# Side-chain swaps in a nanobody against an AvrLm4-7 domain effector

Target, an Avirulence Effector AvrLm4-7 domain-containing protein from Colletotrichum (possibly a single domain of it): MKFSATAALALALSITSVLGQEVQVLKQGSPTCTGNYFKMMNLNRKWMIHAMVPDVDAIPDICGGLWDNLKKFPICTPNMDAGCENKWEGIMTWRFATLGACNEGMVHAAWWEATRNKFGPLKCTSKKRM

Starting binder, a nanobody (VHH) of 115 residues: QLQLVESGGGLVQAGGSMRLSCAASRNVDILLAGWHRQAPGKQRELVAKIYGVYIKYADSVKGRFTISRDNTKNTVYLQMNSLKVEDTAVYYCAAVTLDSIELYWGQGTQVTVSS

In silico complex, binder last:
């Protein structure tokens, strides 16, 4: 009994966490997500999600689903710099700013509901304002 | 600031071959790269893109053009064979960086195919 393990995926995620920071590498099936805080007292978060979506023509519909599911969390209502588009040739970029109380779990839930993780799950990271 | 520099364009006879190169101005890991072209009076169109082993060509160039990259030289190539007059355009390279996911465009190189 032999199973081909995709050891490269596990290696990329586990090796780089030594300093408390995860290094995210955008690749197919492995989206990136940051929700970094900004403004005084971490009052706001800037969310930046990138995913590889091979079917470029599907991106507008995926974006619509992402917004529809994010709306289910009123604390995550975008307040500036909102966009969801094909950045270039199948790199979907979903960006928005929220209040600081919008958390990773809410963004992960919106992603799951809109995509069922077809393009990979989100594992959002964040940095607080220093 | 990253810049992409195209080279290798010029004048070539129909049926001929030409190789375009695109080099990054500094050493940077590239996630996705490709070539677009714009003929006079036409919109810019994708010619070819490359991400690892995944490659896509425009239908009009399949079988004639080959995109490749050399990660050791941080360079992307477009080998163009069996050139047609309709291939006459300004060719632009584009790349998205791995670490910042930023899109950069070259300034373009003219390819002219004469009959």
């Amino acid at each position: 009994m032999k199973f081909s393990a995709t050891a490269a995926l596990a290696l990329a995620l586990s090796i780089t966490s030594v300093l408390g920071q995860e290094v995210q590498v955008l690749k197919q099936g492995s989206p990136t997500c940051t929700g970094n805080y900004f403004k005084m007292m971490n009052l706001n978060r800037k969310w930046m999600i990138h995913a590889m979506v091979p079917d470029v023509d599907a991106i507008p519909d995926i974006c619509g689903g992402l917004w529809d599911n994010l709306k289910k969390f009123p604390i995550c209502t975008p307040n500036m710099d909102a966009g969801c588009e094909n950045k270039w040739e199948g790199i979907m970029t979903w960006r928005f700013a929220t209040l600081g109380a919008c958390n990773e779990g809410m963004v992960h839930a919106a992603w799951w509901e809109a995509t069922r993780n077809k393009f990979g799950p989100l594992k959002c990271t964040s940095k607080k304002r220093m | 600031q990253l810049q992409l520099v195209e080279s290798g364009g010029g004048l070539v006879q129909a049926g001929g071959s030409m190789r375009l190169s695109c080099a990054a101005s500094r050493n940077v890991d590239i996630l996705l790269a490709g070539w677009h072209r714009q003929a006079p009076g036409k919109q810019r169109e994708l010619v070819a893109k490359i991400y690892g082993v995944y490659i896509k060509y425009a239908d009009s160039v399949k079988g004639r053009f080959t995109i490749s990259r050399d990660n050791t030289k941080n360079t992307v190539y477009l080998q163009m064979n069996s050139l047609k007059v309709e291939d006459t355009a300004v060719y632009y390279c584009a790349a998205v960086t791995l670490d910042s996911i930023e899109l950069y465009w070259g300034q373009g190189t003219q390819v002219t195919v004469s009959s």

The site included the target's strand residues H50, M52, K87, W88 and I91, together with E89 in a loop. In the starting model, binder residues L32, H36, A94, V96 and L103 gathered around target W88, while binder L46 and K49 met target E89. Binder L31 and L98 rested on target L26 and V25, respectively. Numbering runs sequentially along each chain and follows no antibody convention.

Every structure and every effect on binding described here was computed, not measured. Each mutant was compared with the parent sequence, meaning the best design up to that point.

## Around target W88 and E89

The first mutant carried A33→D in CDR1, where the alanine only grazed target W88. Relative to the parent sequence, the swap weakened the predicted association. No reliable pose emerged, so the aspartate's contacts were unknown. A carboxylate is costly to remove from water, and it may have been poorly accommodated beside the indole ring.

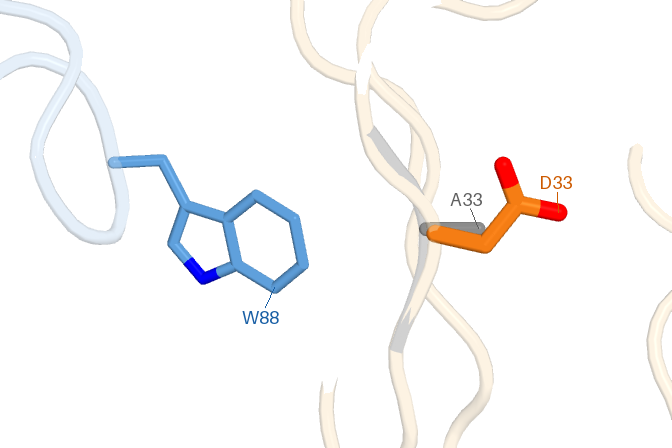
A33→D near target W88, with the mutant laid onto the parent's pose, the old side chain in gray, the new one in orange and the target residue in blue. Here and below, any dashes link polar atoms that lie close in one sampled model; the discussion ignores those that don't recur across predictions.

In CDR2, K49→N replaced a lysine that lay against target E89, formed a salt bridge with it and hydrogen-bonded to its backbone. The computed outcome was negative for binding, and the mutant could not be placed with confidence. Asparagine is shorter than lysine and uncharged, so it probably could not reach the same partners.

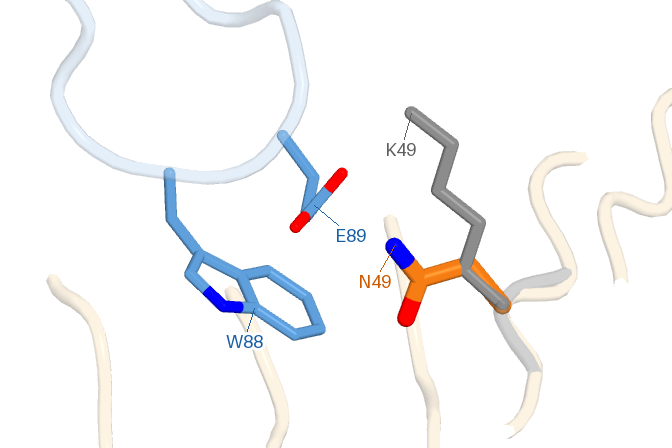
K49→N beside target W88 and E89, with the mutant laid onto the parent's pose.

## Along the target's strands

The swap Y51→N, also in CDR2, removed a ring that rested on target M52. Predicted binding moved in neither direction to any real extent, and the parent sequence was retained.

The binder shifted, and the backbone of N51 hydrogen-bonded to that of target L26. Binder L31 moved from target L26 to M52, and binder L32 picked up target E89. Meanwhile, binder L98 and I101 lost their packing against target V25 and K87, respectively. These gains and losses may have roughly cancelled.

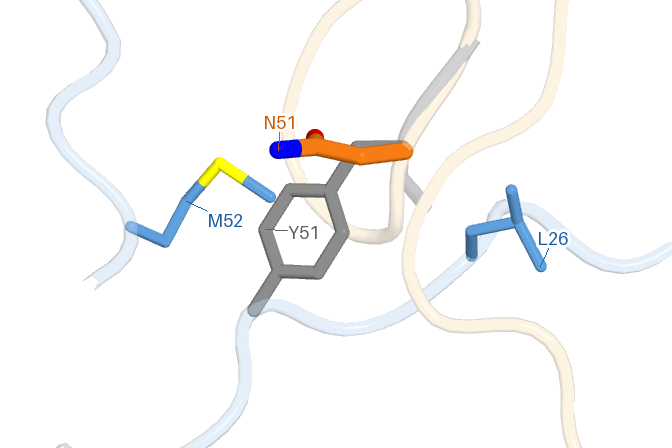
Y51→N with target L26 and M52, the parent binder laid onto the new pose.

In CDR3, I101 leaned on target H50 and K87 and made a backbone hydrogen bond to K87. After I101→Q, modelled binding was worse than that of the parent sequence. There was no dependable pose to inspect. One possibility is that glutamine kept substantial bulk at this spot while adding an amide that needed polar partners.

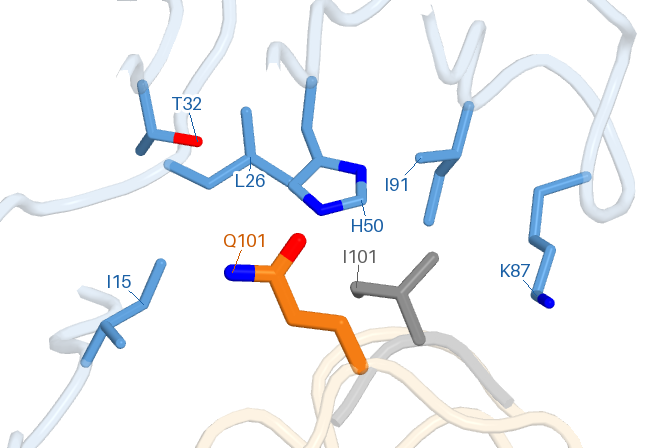
I101→Q among target residues including T32, H50, K87 and I91.

The swap L32→E changed a CDR1 leucine that nestled against target W88 and I91. With glutamate in its place, expected affinity fell, and the binding arrangement was left uncertain. The likely cause was a charge facing two largely nonpolar side chains that could do little to compensate for it.

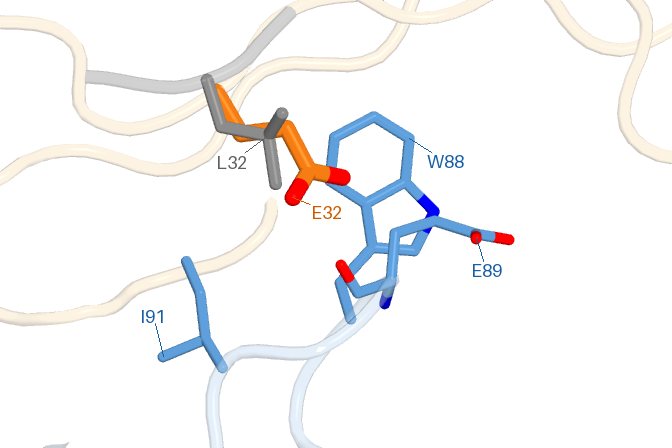
L32→E near target W88, E89 and I91, with the mutant laid onto the parent's pose.

With I101→G, the side chain that had met target H50 and K87 was removed altogether. This strengthened the predicted association relative to the parent sequence, and G101 was carried forward.

The glycine made only glancing contact with target M48, H50, K87 and T93, but the binder settled into a different pose. Binder L31 left target L26 for T32 and H50, binder L32 gained target M52, and binder L98 left target V25. Since glutamine had been unfavorable here, the benefit plausibly came from the room or backbone freedom that glycine provides. A residue can make respectable contacts and still hold its neighbors away from better ones.

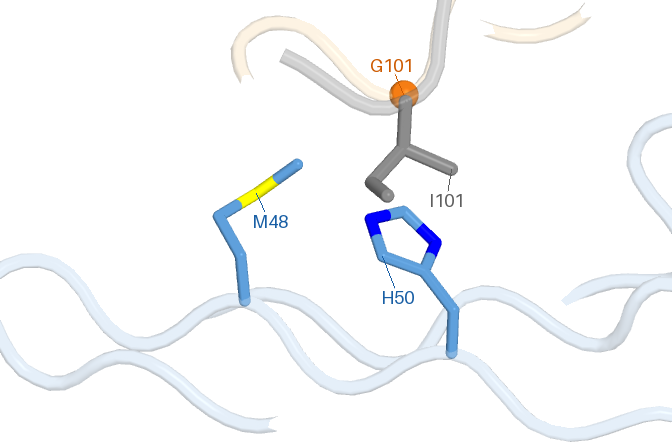
I101→G with target M48 and H50, the parent binder laid onto the new pose.

## CDR1 and CDR2 facing the W88 patch

The next mutant carried G34→L, at a CDR1 glycine that just brushed target W88. Computed against the parent sequence, now containing G101, the result was negative for binding. No trustworthy pose was obtained. The space between the binder's backbone and the tryptophan may have been too narrow for leucine.

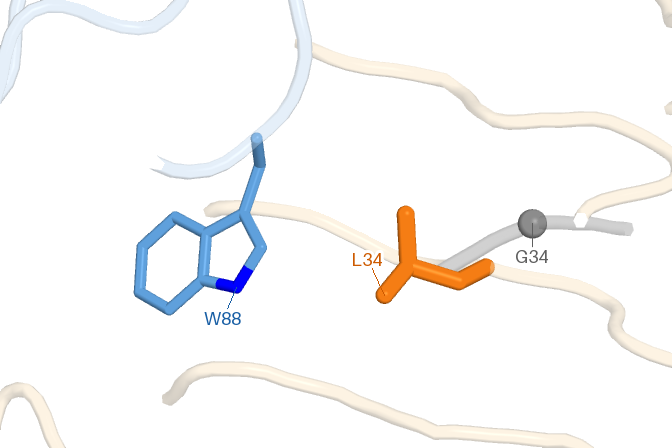
G34→L beside target W88.

Binder K49 still held target E89 through a salt bridge and a hydrogen bond to its backbone when K49→W was tried. The direction of predicted binding was steeply downward, and the complex had no well-defined arrangement. Tryptophan, like asparagine, lacks a flexible chain ending in a charged amine. The two results together suggested that lysine's reach and hydrogen bonding mattered, with the rigid ring perhaps adding a clash.

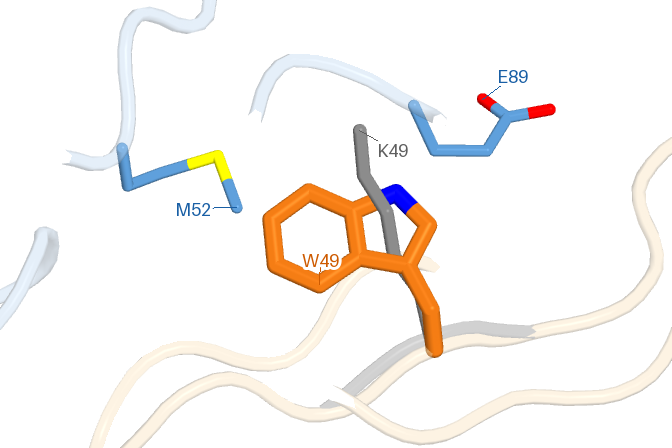
K49→W near target M52 and E89, with the mutant laid onto the parent's pose.

The swap L32→W enlarged a residue that now touched target M52, W88 and I91. Modelled binding was far worse than that of the parent sequence, and the new ring could not be located reliably. Although tryptophan suits nonpolar surroundings chemically, it probably needed more space than this patch offered.

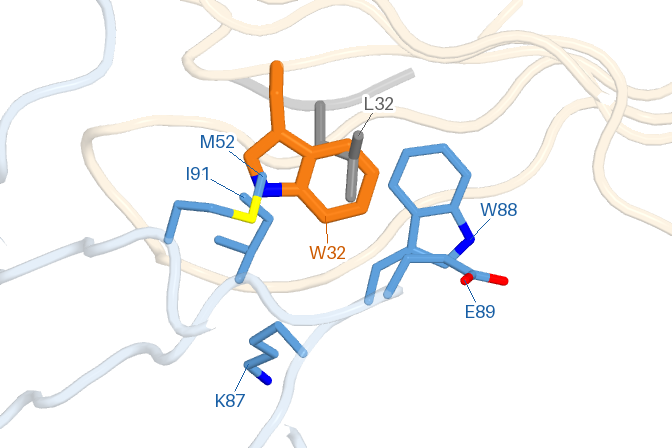
L32→W among target M52, K87, W88, E89 and I91.

## From the target's helix to its strands

In CDR2, V53 lay against K27, a helical residue of the target. When V53→D was put into the binder, predicted affinity rose, and D53 joined the parent sequence.

The aspartate only skimmed target K27, and binder Y51 lost its contact with target Q28. A negative charge near lysine may have been favorable, or aspartate may have suited a partly exposed position. No salt bridge appeared, however, and the contacts alone did not explain the gain.

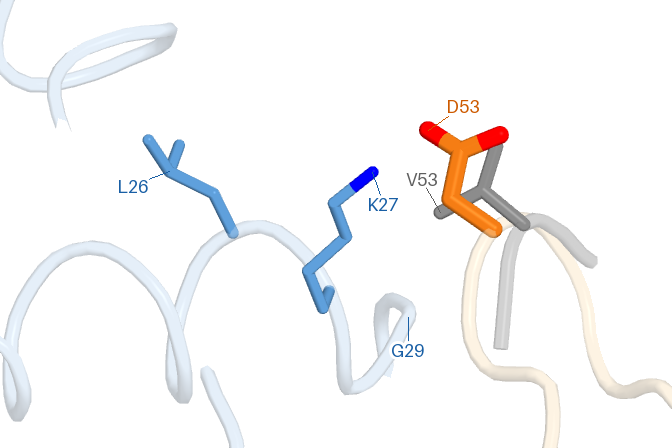
V53→D with target L26, K27 and G29.

The swap L32→A trimmed the leucine facing target M52, W88 and I91 to a methyl group. Relative to the parent sequence, it greatly strengthened the modelled association. A32 was kept along with D53 and G101.

Alanine still reached target W88 and I91, though no longer M52. Binder H36 switched its hydrogen bond from target E89 to W88 and packed against E89 instead, while binder K49 came to lie on W88. Contacts between binder L31 and target T32, and between binder W105 and target W88, were lost. The smaller side chain apparently preserved the useful nonpolar contact while letting its neighbors fit better around the tryptophan.

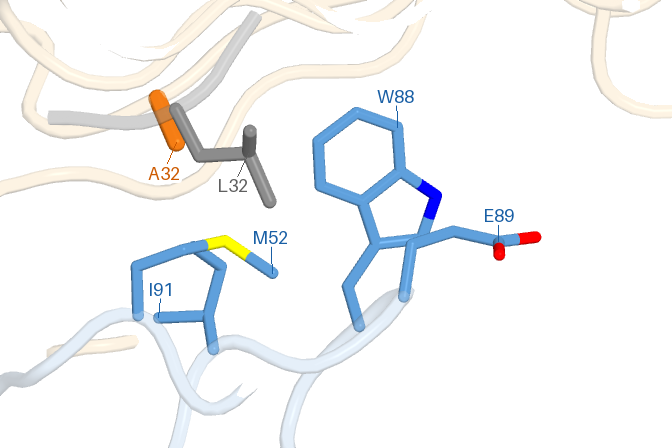
L32→A with target M52, W88, E89 and I91.

The CDR2 swap Y54→R replaced a tyrosine that spanned target Q28, M52 and P54. The computed outcome was strongly negative for binding.

Arginine hydrogen-bonded to target Q28 but did not reproduce the ring's packing. Binder Y51 also lost its hold on target G29 and S30, including a hydrogen bond to the S30 backbone. Binder K49 gained packing and a salt bridge with target E89, yet these additions seemingly could not repay the loss of fit around the tyrosines.

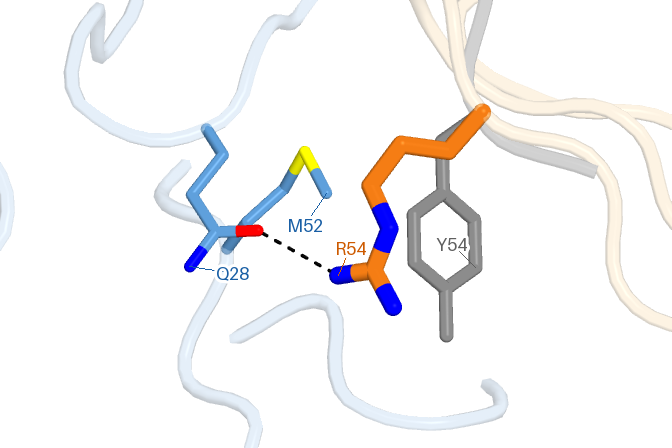
Y54→R with target Q28 and M52, the parent binder laid onto the new pose.

## CDR1 beside the indole ring

The swap A33→S added a hydroxyl to the alanine at the fringe of target W88. Predicted binding showed no clear movement, and alanine stayed in the parent sequence. Serine made the same marginal contact. Taken with the earlier aspartate mutant, this suggested that the position tolerated a small neutral group more readily than a charge.

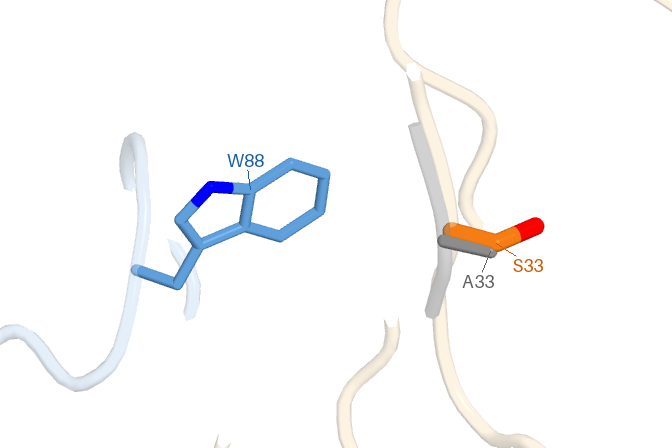
A33→S beside target W88.

G34→L was then tried in the parent sequence containing A32 and D53, where the glycine still scarcely reached target W88. Binding after the swap was predicted to be far worse than the parent's.

The leucine did pack against target W88, but binder A32 lost its contact with that ring. Binder H36 gave up its hydrogen bond to W88 and its packing on target E89, returning to a hydrogen bond with E89. The added bulk appeared to act as a wedge, making its own contact at the expense of the surrounding fit.

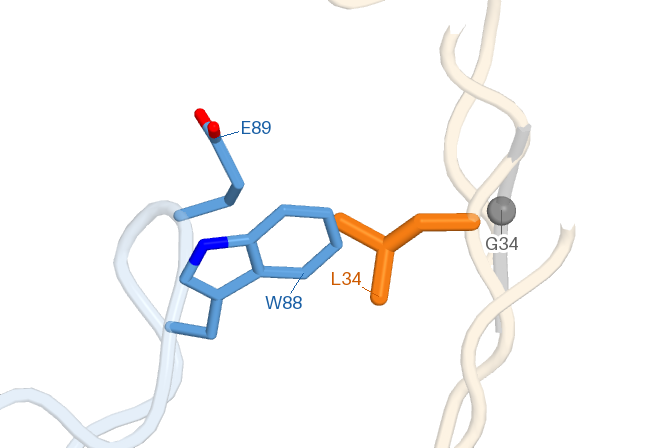
G34→L with target W88 and E89.

Binder A32 sat against target W88 and I91. When A32→I was introduced, expected affinity fell sharply.

Isoleucine touched the same residues, and binder L31 gained target I91. However, binder H36 again moved its hydrogen bond from target W88 to E89 and lost its packing on E89. Binder K49 left W88 and formed a salt bridge with E89. Much of the rearrangement seen with alanine was thus reversed, supporting the inference that position 32 needed to be small as well as nonpolar.

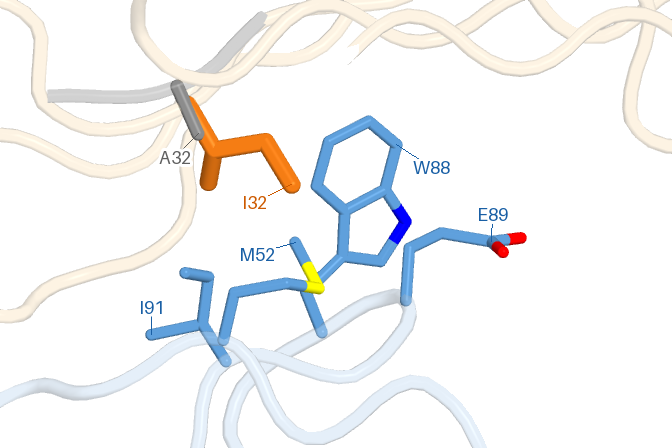
A32→I with target M52, W88, E89 and I91, the parent binder laid onto the new pose.

## CDR2 over target M52

The swap Y54→Q put a neutral amide in place of the ring that covered target Q28, M52 and P54. It markedly weakened the predicted association relative to the parent sequence. Glutamine retained only the contact with M52. As with arginine, a flexible polar chain seemed a poor substitute for a broad aromatic face.

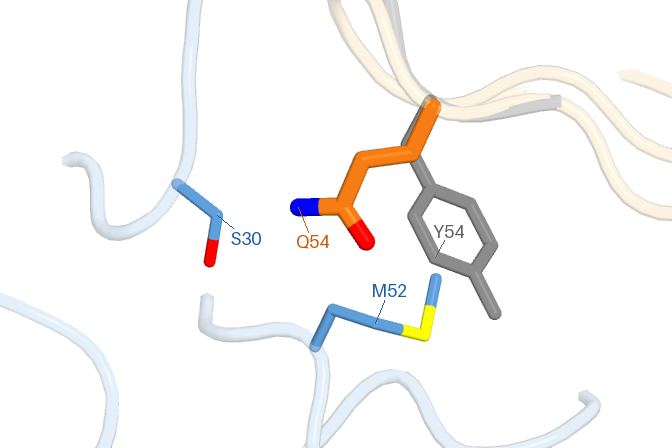
Y54→Q with target S30 and M52, the parent binder laid onto the new pose.

By this stage, binder Y51 lay against target G29, S30, A51, M52 and I91 and hydrogen-bonded to the backbones of S30 and H50. For Y51→H, the direction of computed binding was sharply downward.

Histidine kept target M52 and I91 and found a hydrogen bond to the G29 backbone, but lost the tyrosine's other interactions. Binder A32 parted from target I91, and binder Y54 from target Q28 and P54, while binder K49 gained packing on target E89. The shorter side chain probably could not bridge the loop and strand. Asparagine may have been tolerated earlier because Y51 did much less in the starting pose.

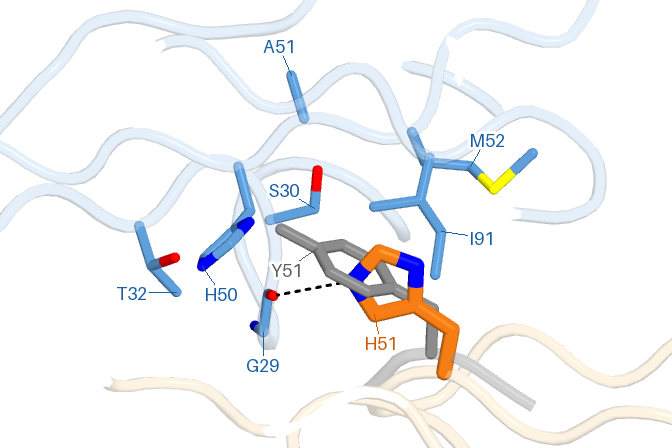
Y51→H among target residues including G29, S30, H50, M52 and I91.

## The base of CDR3

The swap A94→V enlarged an alanine that bordered target W88. Modelled binding was on par with that of the parent sequence, so A94 was retained. Valine kept the same contact, which suggested that there was room for its extra methyl groups but little to gain from them.

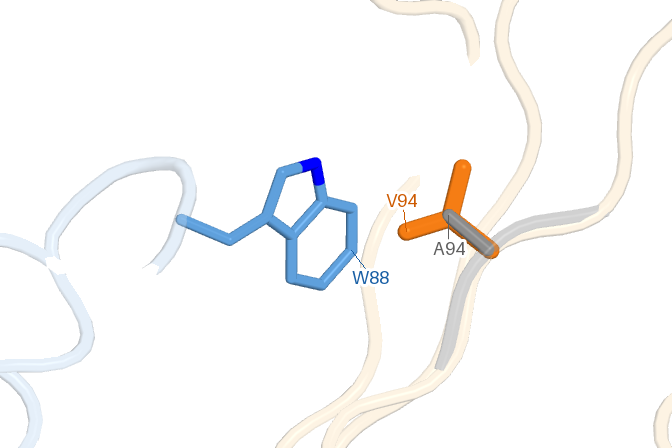
A94→V beside target W88.

## The interface as a whole

The best design of the series carried L32→A + V53→D + I101→G. It was predicted to bind far better than the starting sequence, and its interface was modelled with confidence.

Final binder: QLQLVESGGGLVQAGGSMRLSCAASRNVDILAAGWHRQAPGKQRELVAKIYGDYIKYADSVKGRFTISRDNTKNTVYLQMNSLKVEDTAVYYCAAVTLDSGELYWGQGTQVTVSS

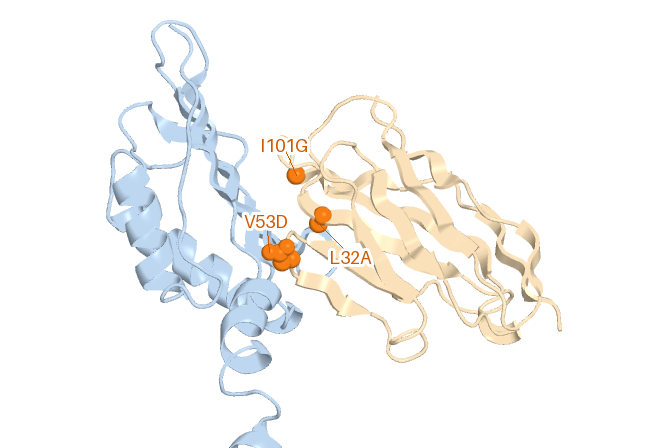
The whole final complex, with the target in pale blue, the binder in pale orange and the side chains that differ from the start as orange spheres.

The predictions favored a close fit around target W88, supplied by binder A32, H36, K49, A94, V96 and L103. Small residues were preferred in CDR1: alanine at 32, alanine or serine at 33, and glycine at 34. Position 94 accepted alanine or valine. Lysine was favored at 49, where it hydrogen-bonded to the backbone of target E89, although the best design did without the salt bridge.

Around target M52, the predictions favored tyrosines at binder positions 51 and 54, the former for packing and hydrogen bonds to the target's backbone, the latter for its broad ring. Aspartate was preferred to valine at 53, near target K27. Glycine was preferred at 101, in a CDR3 whose L98 ultimately lay on target T32 and made a backbone hydrogen bond to target H50.

The swaps to avoid, by these predictions, were bulk at binder positions 32 and 34, negative charge at 32 and 33, glutamine at 101, and loss of K49 or of either tyrosine once it was fully engaged.